Engineer: The target is a SmpA / OmlA family protein from Flavobacteriaceae, possibly just one domain of it: MKFRILTLILIILTSCINETKFDSEVWNKKGVDWQVTDFREKMVADLIKSDTLIGLNKIELFELIGKPGREFDNKLEYLVREKYEWNVDPEYIKYLWVDLDKNGIVTNCYLEKTR

The starting binder is a nanobody of 125 residues: QVQLVESGGGVVQPGRSLRLSCAASGSVSSIAVMGWYRQAPGKQRELVASIKSKLGIKNYADSVKGRFTISRDNSKNTMYLQMNSLKPEDTAVYYCYALSRRDYDYYSSRADEYWGQGTQVTVSS

In silico complex, binder last:
Amino acid sequence: MKFRILTLILIILTSCINETKFDSEVWNKKGVDWQVTDFREKMVADLIKSDTLIGLNKIELFELIGKPGREFDNKLEYLVREKYEWNVDPEYIKYLWVDLDKNGIVTNCYLEKTR
Amino acid sequence: QVQLVESGGGVVQPGRSLRLSCAASGSVSSIAVMGWYRQAPGKQRELVASIKSKLGIKNYADSVKGRFTISRDNSKNTMYLQMNSLKPEDTAVYYCYALSRRDYDYYSSRADEYWGQGTQVTVSS
């Protein structure tokens, strides 16, 4: 019984190790090679579940996570990660999408993974 | 499942003050943001002030900064808008507003909008 409880605790702890707390300064570092850097990928889940983005206007949003890479139809796209395999083709690309309502207020955010 | 009830509107002279109240009920623990919007005749509804539940961060439209103050009484689940130095251009219907969380996971966070009935504020000389 004690070994099973310890095993469950270890599984929970290892799941948390790959996630970091959101830090706006780290998120906004310039000169980052996103092909080899995972800073945003490690903190994006905390950013989403902390409920920090919901309710921000564009000015507040851009202060917190910077300008988006693309914007169209009140949807903002933020590069989170480009991960490459040995053969230089991307294994995946992750984007954070931020949706604005008609008043420019964030109402949704979600992570998208592509190949 | 959030209900918002507003009070405190009225007719006042320029330079005077009003205090709006918004009582929230229902799933109040799910509220991420509360705030005030206003709509003047022939204009789009605009954000006046907001307060975020988790961090207590307040935001104001440029047109009301230094004159209006948003506050919250957590014991009564009531939000207030103190409106000082009122001007004729502040004349509008004022709406209480809330963003209430629906669900989230590692991949998404979503919210639903809730609105009060509106209260008229008229500033006339």

How does it sit on the target?

Analyst: The predictions give it no reliable placement. All structures and binding outcomes here are computed, not measured. Residues are numbered sequentially along each chain, not by an antibody scheme, and each mutant is compared with the incumbent, the best design so far.

Engineer: Would S108→N, in the binder's CDR3, make a stronger or a weaker candidate?

Analyst: Weaker, the prediction suggests. Neither the serine nor the larger asparagine gives a settled pose, so no contact explains the drop.

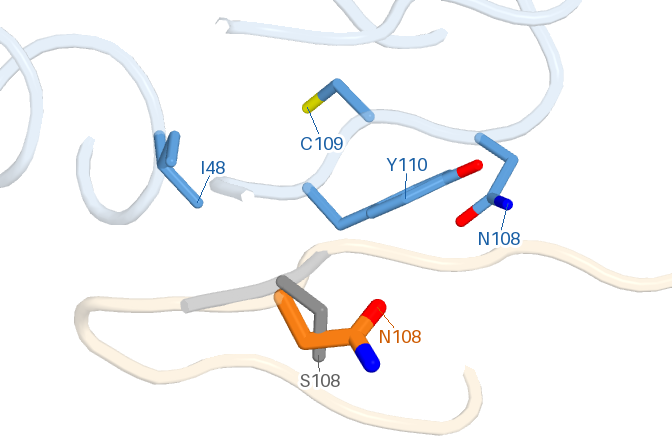
S108→N with target I48, N108, C109 and Y110, showing the old side chain in gray, the new in orange and target residues in blue. Each close-up shows one of several predicted models, with close polar atoms joined by dashes; some don't hold up in repeat predictions, and the text doesn't count them.

Engineer: How do you rate R101→N, also in CDR3?

Analyst: Most likely harmful to predicted binding. A long, positive side chain becomes short and neutral, and the binder remains unplaced.

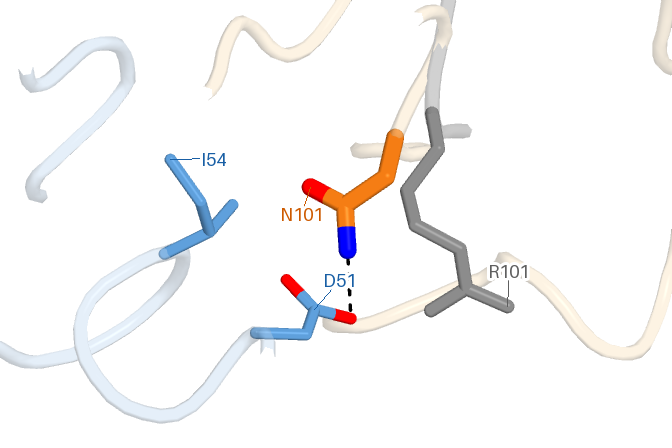
R101→N with target D51 and I54.

Engineer: After R101→H, does it bind more or less avidly?

Analyst: Less avidly, as modelled, and again without a dependable pose. Both replacements give up arginine's reach and steady charge, so either property may matter.

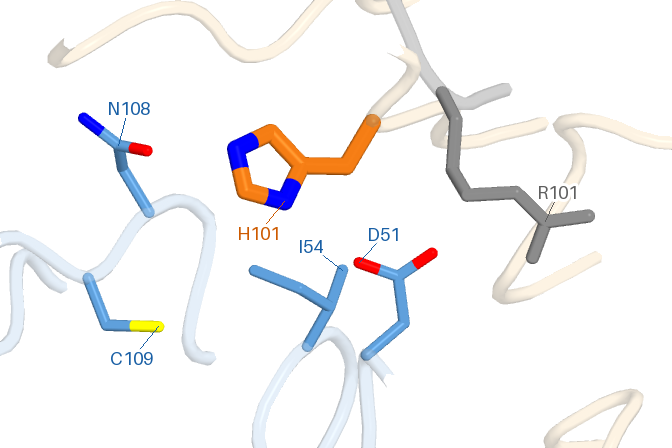
R101→H with target D51, I54, N108 and C109.

Engineer: How well does it bind after L99→F, near the start of CDR3?

Analyst: It is predicted to bind less well. The position stays hydrophobic and gains an aromatic ring, but with the placement uncertain I cannot name a cause.

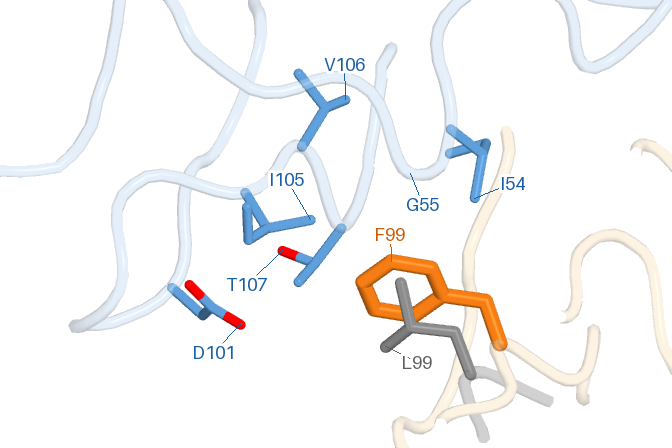
L99→F with target I54, G55, D101, I105, V106 and T107.

Engineer: Is it true that K54→Y, in CDR2, leaves binding unaffected?

Analyst: No, predicted binding drops. Trading a flexible, charged lysine for a ring does not settle the binder, so there are no trustworthy contacts to compare.

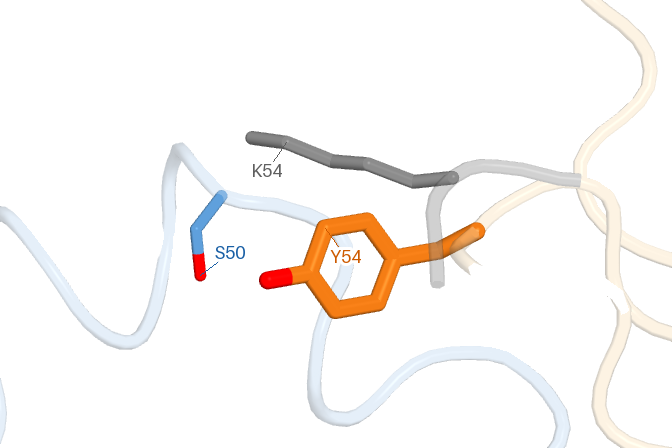
K54→Y with target S50.

Engineer: Is the CDR3 mutant D105→Y a stronger or a weaker candidate?

Analyst: Neither; it is computed to be about equivalent. The tyrosine finds no consistent partner on the target, which may be why removing a charge and adding a ring matters so little. The starting design stays the incumbent.

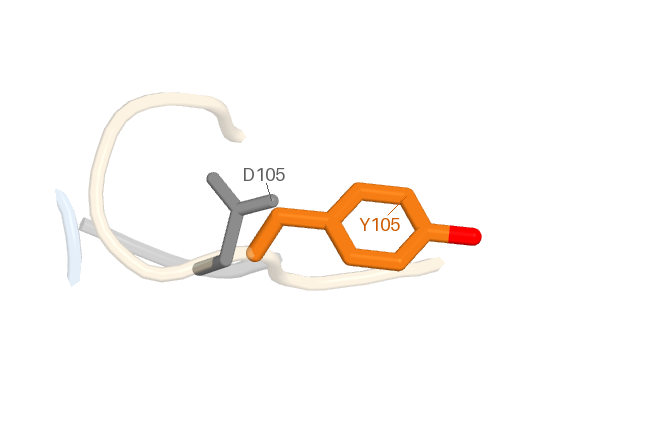
D105→Y, with no target residue near enough to draw.

Engineer: What is your rating of K52→I, in CDR2?

Analyst: Harmful, going by the prediction. Isoleucine cannot form lysine's salt bridges or side-chain hydrogen bonds, but neither version docks convincingly, so that explanation is a guess.

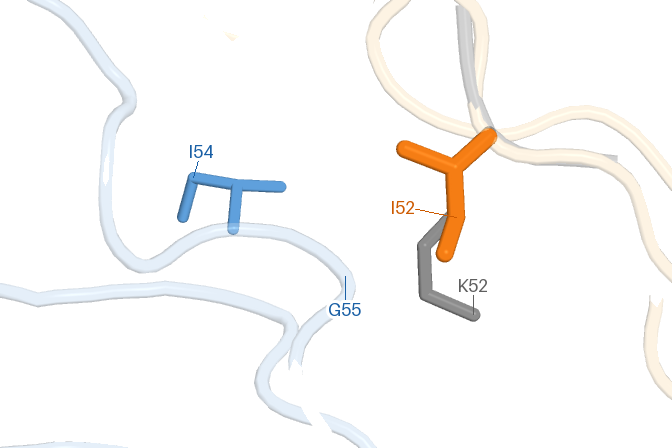
K52→I with target I54 and G55, the old binder laid onto the new pose.

Engineer: Does A32→L, in CDR1, make it bind more or less avidly?

Analyst: More avidly, the model suggests. Where the alanine version has no clear placement, the leucine rests against the target's loop residues D51 and I54. Its longer nonpolar side chain plausibly reaches I54 as a methyl group cannot, helping to anchor the binder. This mutant becomes the incumbent.

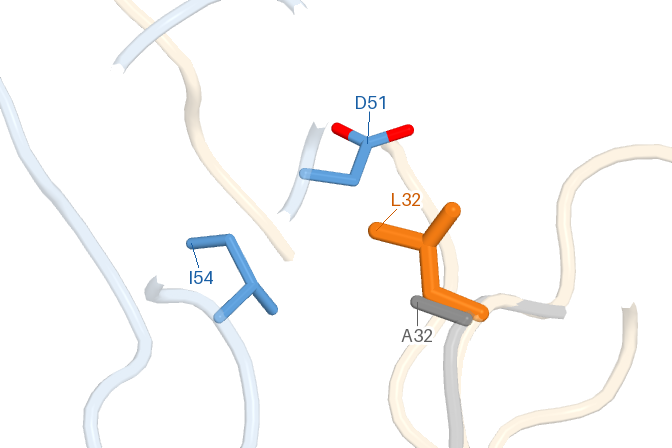
A32→L with target D51 and I54.

Engineer: With that leucine in place, how well does it bind after Y107→I, in CDR3?

Analyst: Probably less well, by the prediction. Either residue makes a backbone hydrogen bond with L111, on a target strand, but the mutant loses the contact between binder E113 and target T107. Perhaps the branched isoleucine subtly changes how CDR3 lies along that strand.

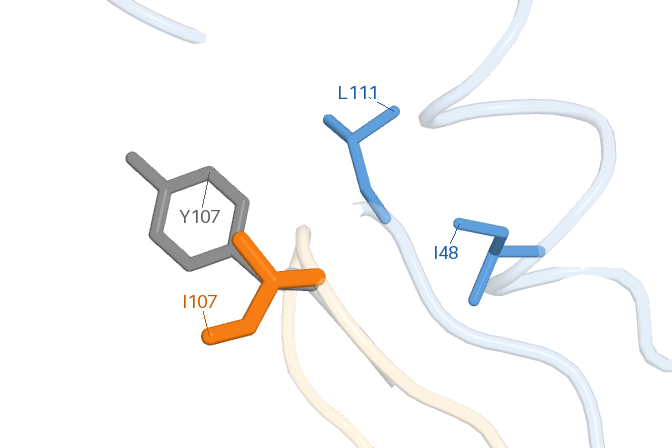
Y107→I with target I48 and L111.

Engineer: Would R110→E, further along CDR3, leave binding unaffected?

Analyst: No, binding is expected to fall. Both side chains lie against target N108, so the contacts do not explain it. The reversed charge may suit the surroundings less well.

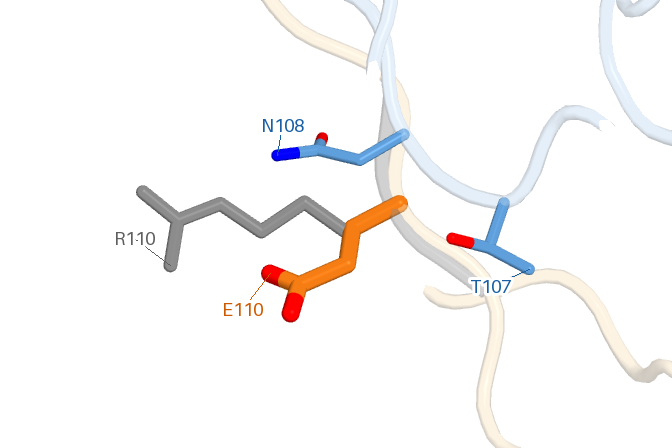
R110→E with target T107 and N108.

Engineer: Back at binder position 108, is S108→L stronger or weaker?

Analyst: Neither; the two look equivalent in the prediction. Serine and leucine both lean on target Y110, and the extra hydrophobic bulk finds no new partner. The incumbent keeps its serine.

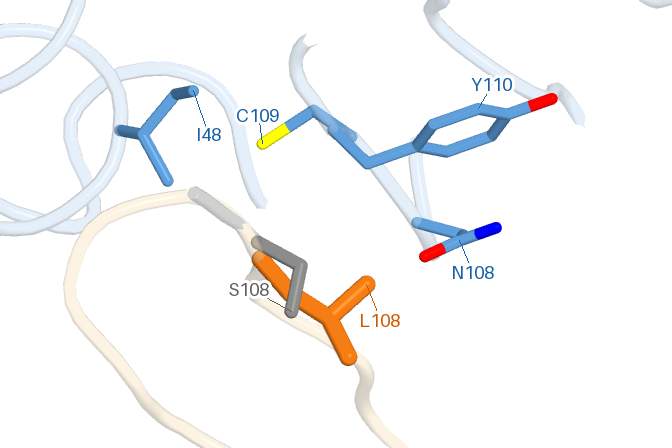
S108→L with target I48, N108, C109 and Y110.

Engineer: And how do you rate S108→P?

Analyst: Very harmful to predicted binding. In place of serine's contact with target Y110, there is no longer a reliable pose at all. The binder's neighboring Y107 and S109 both hydrogen-bond to the target's backbone, and proline's constrained ring probably disrupts the shape that this requires.

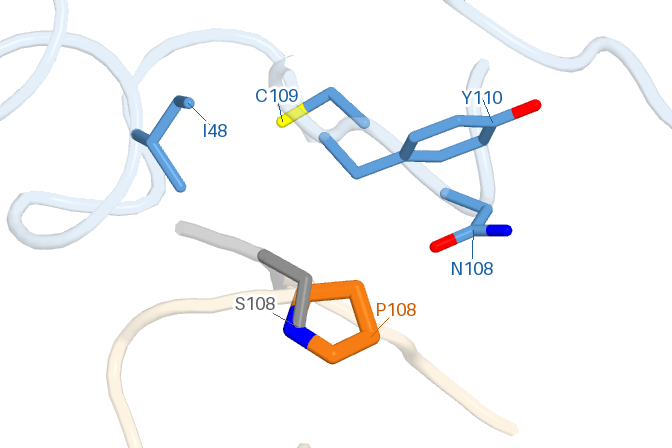
S108→P with target I48, N108, C109 and Y110.

Engineer: After Y104→T, in CDR3, is binding more or less avid?

Analyst: More avid, as computed. The tyrosine touches K49, on a target helix. Threonine keeps that contact and also meets target D51, forming a hydrogen bond with it, while binder S109 gains contact with target I54. A short side chain with a hydroxyl seems well placed to serve the aspartate. The incumbent now carries L32 and T104.

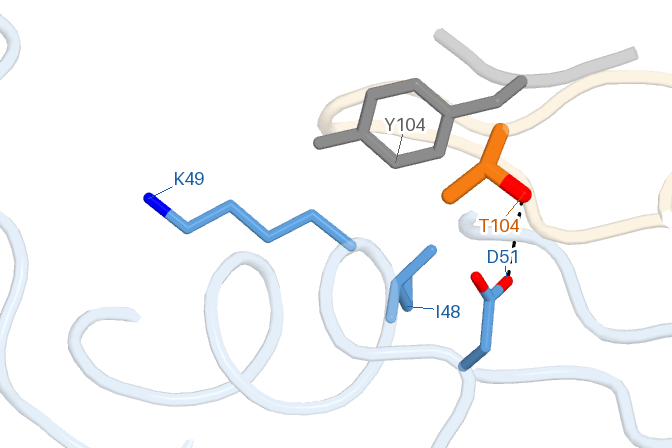
Y104→T with target I48, K49 and D51.

Engineer: How well does that design bind after R110→Y?

Analyst: Less well, the prediction says. The tyrosine keeps arginine's contact with target N108 and adds the target's Y110, but binder T104 stops packing against target D51. Since glutamate also does worse here, arginine's charge or long, flexible shape may be useful.

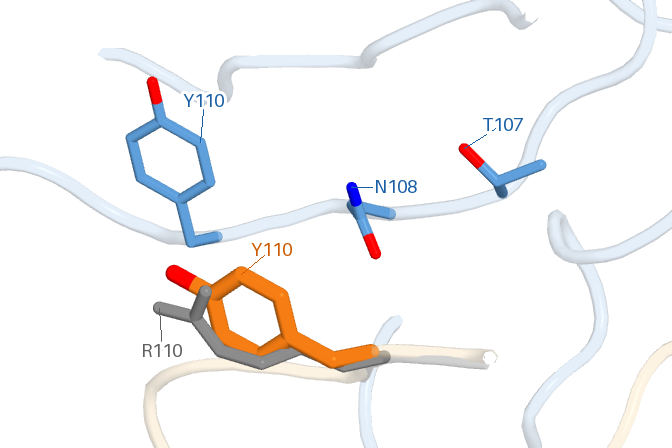
R110→Y with target T107, N108 and Y110.

Engineer: Is it true that S109→L, in CDR3, leaves binding unaffected?

Analyst: No, modelled binding declines. The serine nestles against target I48 and I54, hydrogen-bonds to D51 and pairs its backbone with C109. Leucine retains only the I54 contact and the backbone bond, and binder T104 loses its hold on target K49 and D51.

There are gains: binder K52 bonds to the target backbone at D51 and I54, and binder Y107 reaches target A45. They apparently do not make up for the lost side-chain hydrogen bonds to D51.

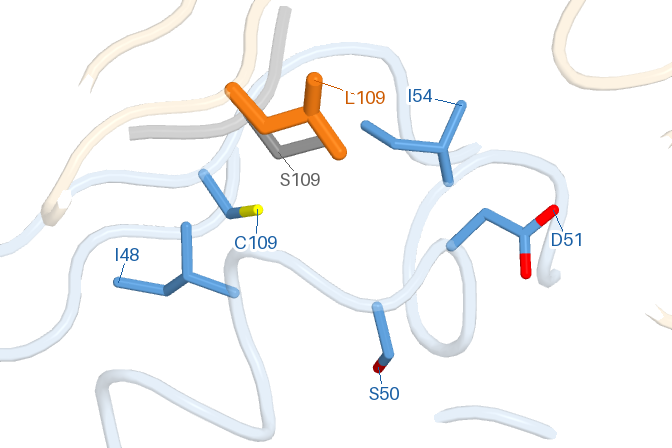
S109→L with target I48, S50, D51, I54 and C109.

Engineer: Would S109→K be a stronger or a weaker candidate?

Analyst: Far weaker, as predicted. Lysine replaces serine's hydrogen bond to target D51 with a salt bridge, keeps the I48, I54 and C109 contacts, and adds K49. Binder Y106 and Y107 also reach target E19 and A45, respectively. Yet binder T104 again loses K49 and D51. Both larger residues dislodge that threonine, so I infer that the space suits a small side chain, even when a larger one offers a matching charge.

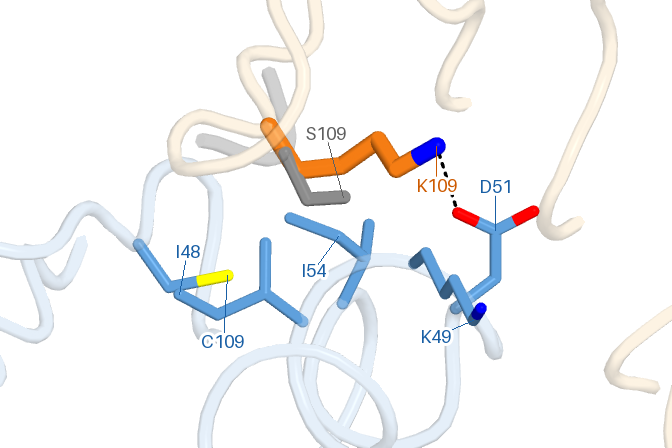
S109→K with target I48, K49, D51, I54 and C109.

Engineer: How do you rate Y106→E, also in CDR3?

Analyst: Most likely beneficial, on the prediction. The tyrosine lies against A45 and K49 on the target helix, whereas glutamate only grazes A45, I48 and K49. The contacts do not account for the gain. Shedding the ring or bringing negative charge near K49 might help, though no salt bridge appears. E106 joins the incumbent.

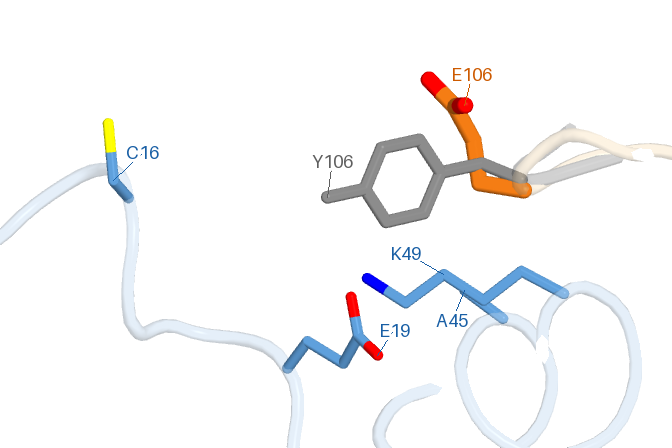
Y106→E with target C16, E19, A45 and K49.

Engineer: After A111→Y, in CDR3, does it bind more or less avidly?

Analyst: Much less avidly, according to the model. The alanine sits against target I54 and makes a backbone hydrogen bond with T107. Tyrosine keeps both, packs against and hydrogen-bonds to target D51, and bonds through its backbone to N108. Binder K52 gains bonds to the target backbone at D51 and T52, and binder E106 settles against target A45.

However, binder T104 no longer packs against D51. The ring may crowd a spot that already fits well, and the added contacts evidently do not compensate.

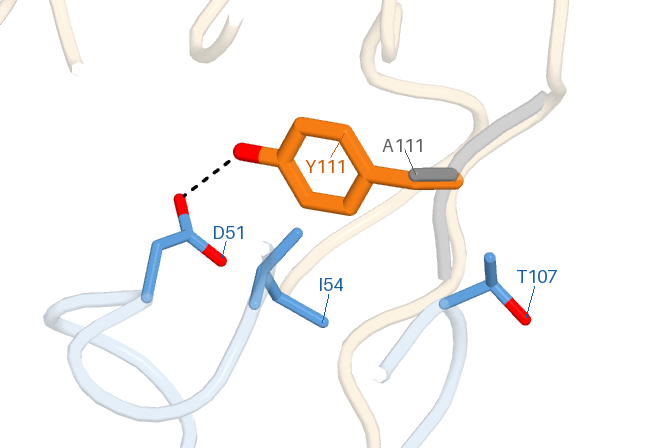
A111→Y with target D51, I54 and T107.

Engineer: Which design is best overall?

Analyst: The one carrying A32→L, Y104→T and Y106→E: QVQLVESGGGVVQPGRSLRLSCAASGSVSSILVMGWYRQAPGKQRELVASIKSKLGIKNYADSVKGRFTISRDNSKNTMYLQMNSLKPEDTAVYYCYALSRRDTDEYSSRADEYWGQGTQVTVSS

Its predicted binding is far better than the starting design's, though confidence in the modelled interface is only moderate.

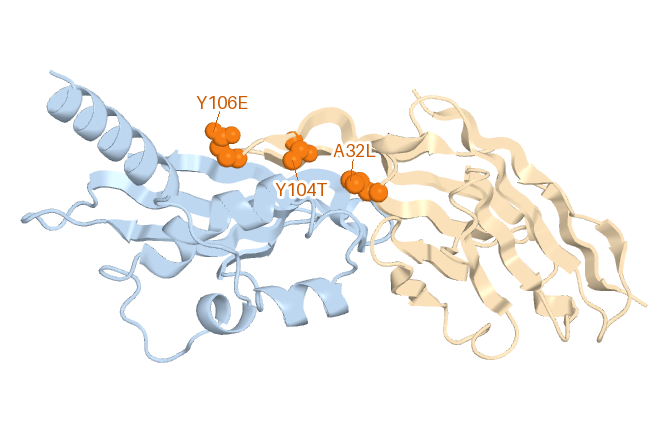
The final complex, with the target in pale blue, the binder in pale orange and the side chains that differ from the start as orange spheres.

Engineer: What does this target want from a binder?

Analyst: The predictions favor a CDR3 running along a target strand, with binder Y107, S109 and A111 making backbone hydrogen bonds to target L111, C109 and T107, respectively. Between those positions, binder 108 takes serine or leucine against target Y110, and binder 110 does best with arginine against target N108.

They also favor a close fit around target D51 and I54. D51 receives hydrogen bonds from the small hydroxyl side chains of binder T104 and S109, and a salt bridge from R101. I54 is covered by the binder's hydrophobic L32 and small S109 and A111. Beside the target helix, binder 106 does better with glutamate than tyrosine.

At the edges, binder K52 forms a salt bridge and N59 a hydrogen bond with target E60, and framework Y37 touches target N103. Binder E113 rests on target T107 and D101, despite sharing the aspartate's charge.

The predictions argue against proline at binder 108, bulk at 109 or 111, isoleucine at 107, and the replacements tried for R101, K52 and R110. Above all, they disfavor adding contacts at the expense of binder T104's fit against target D51.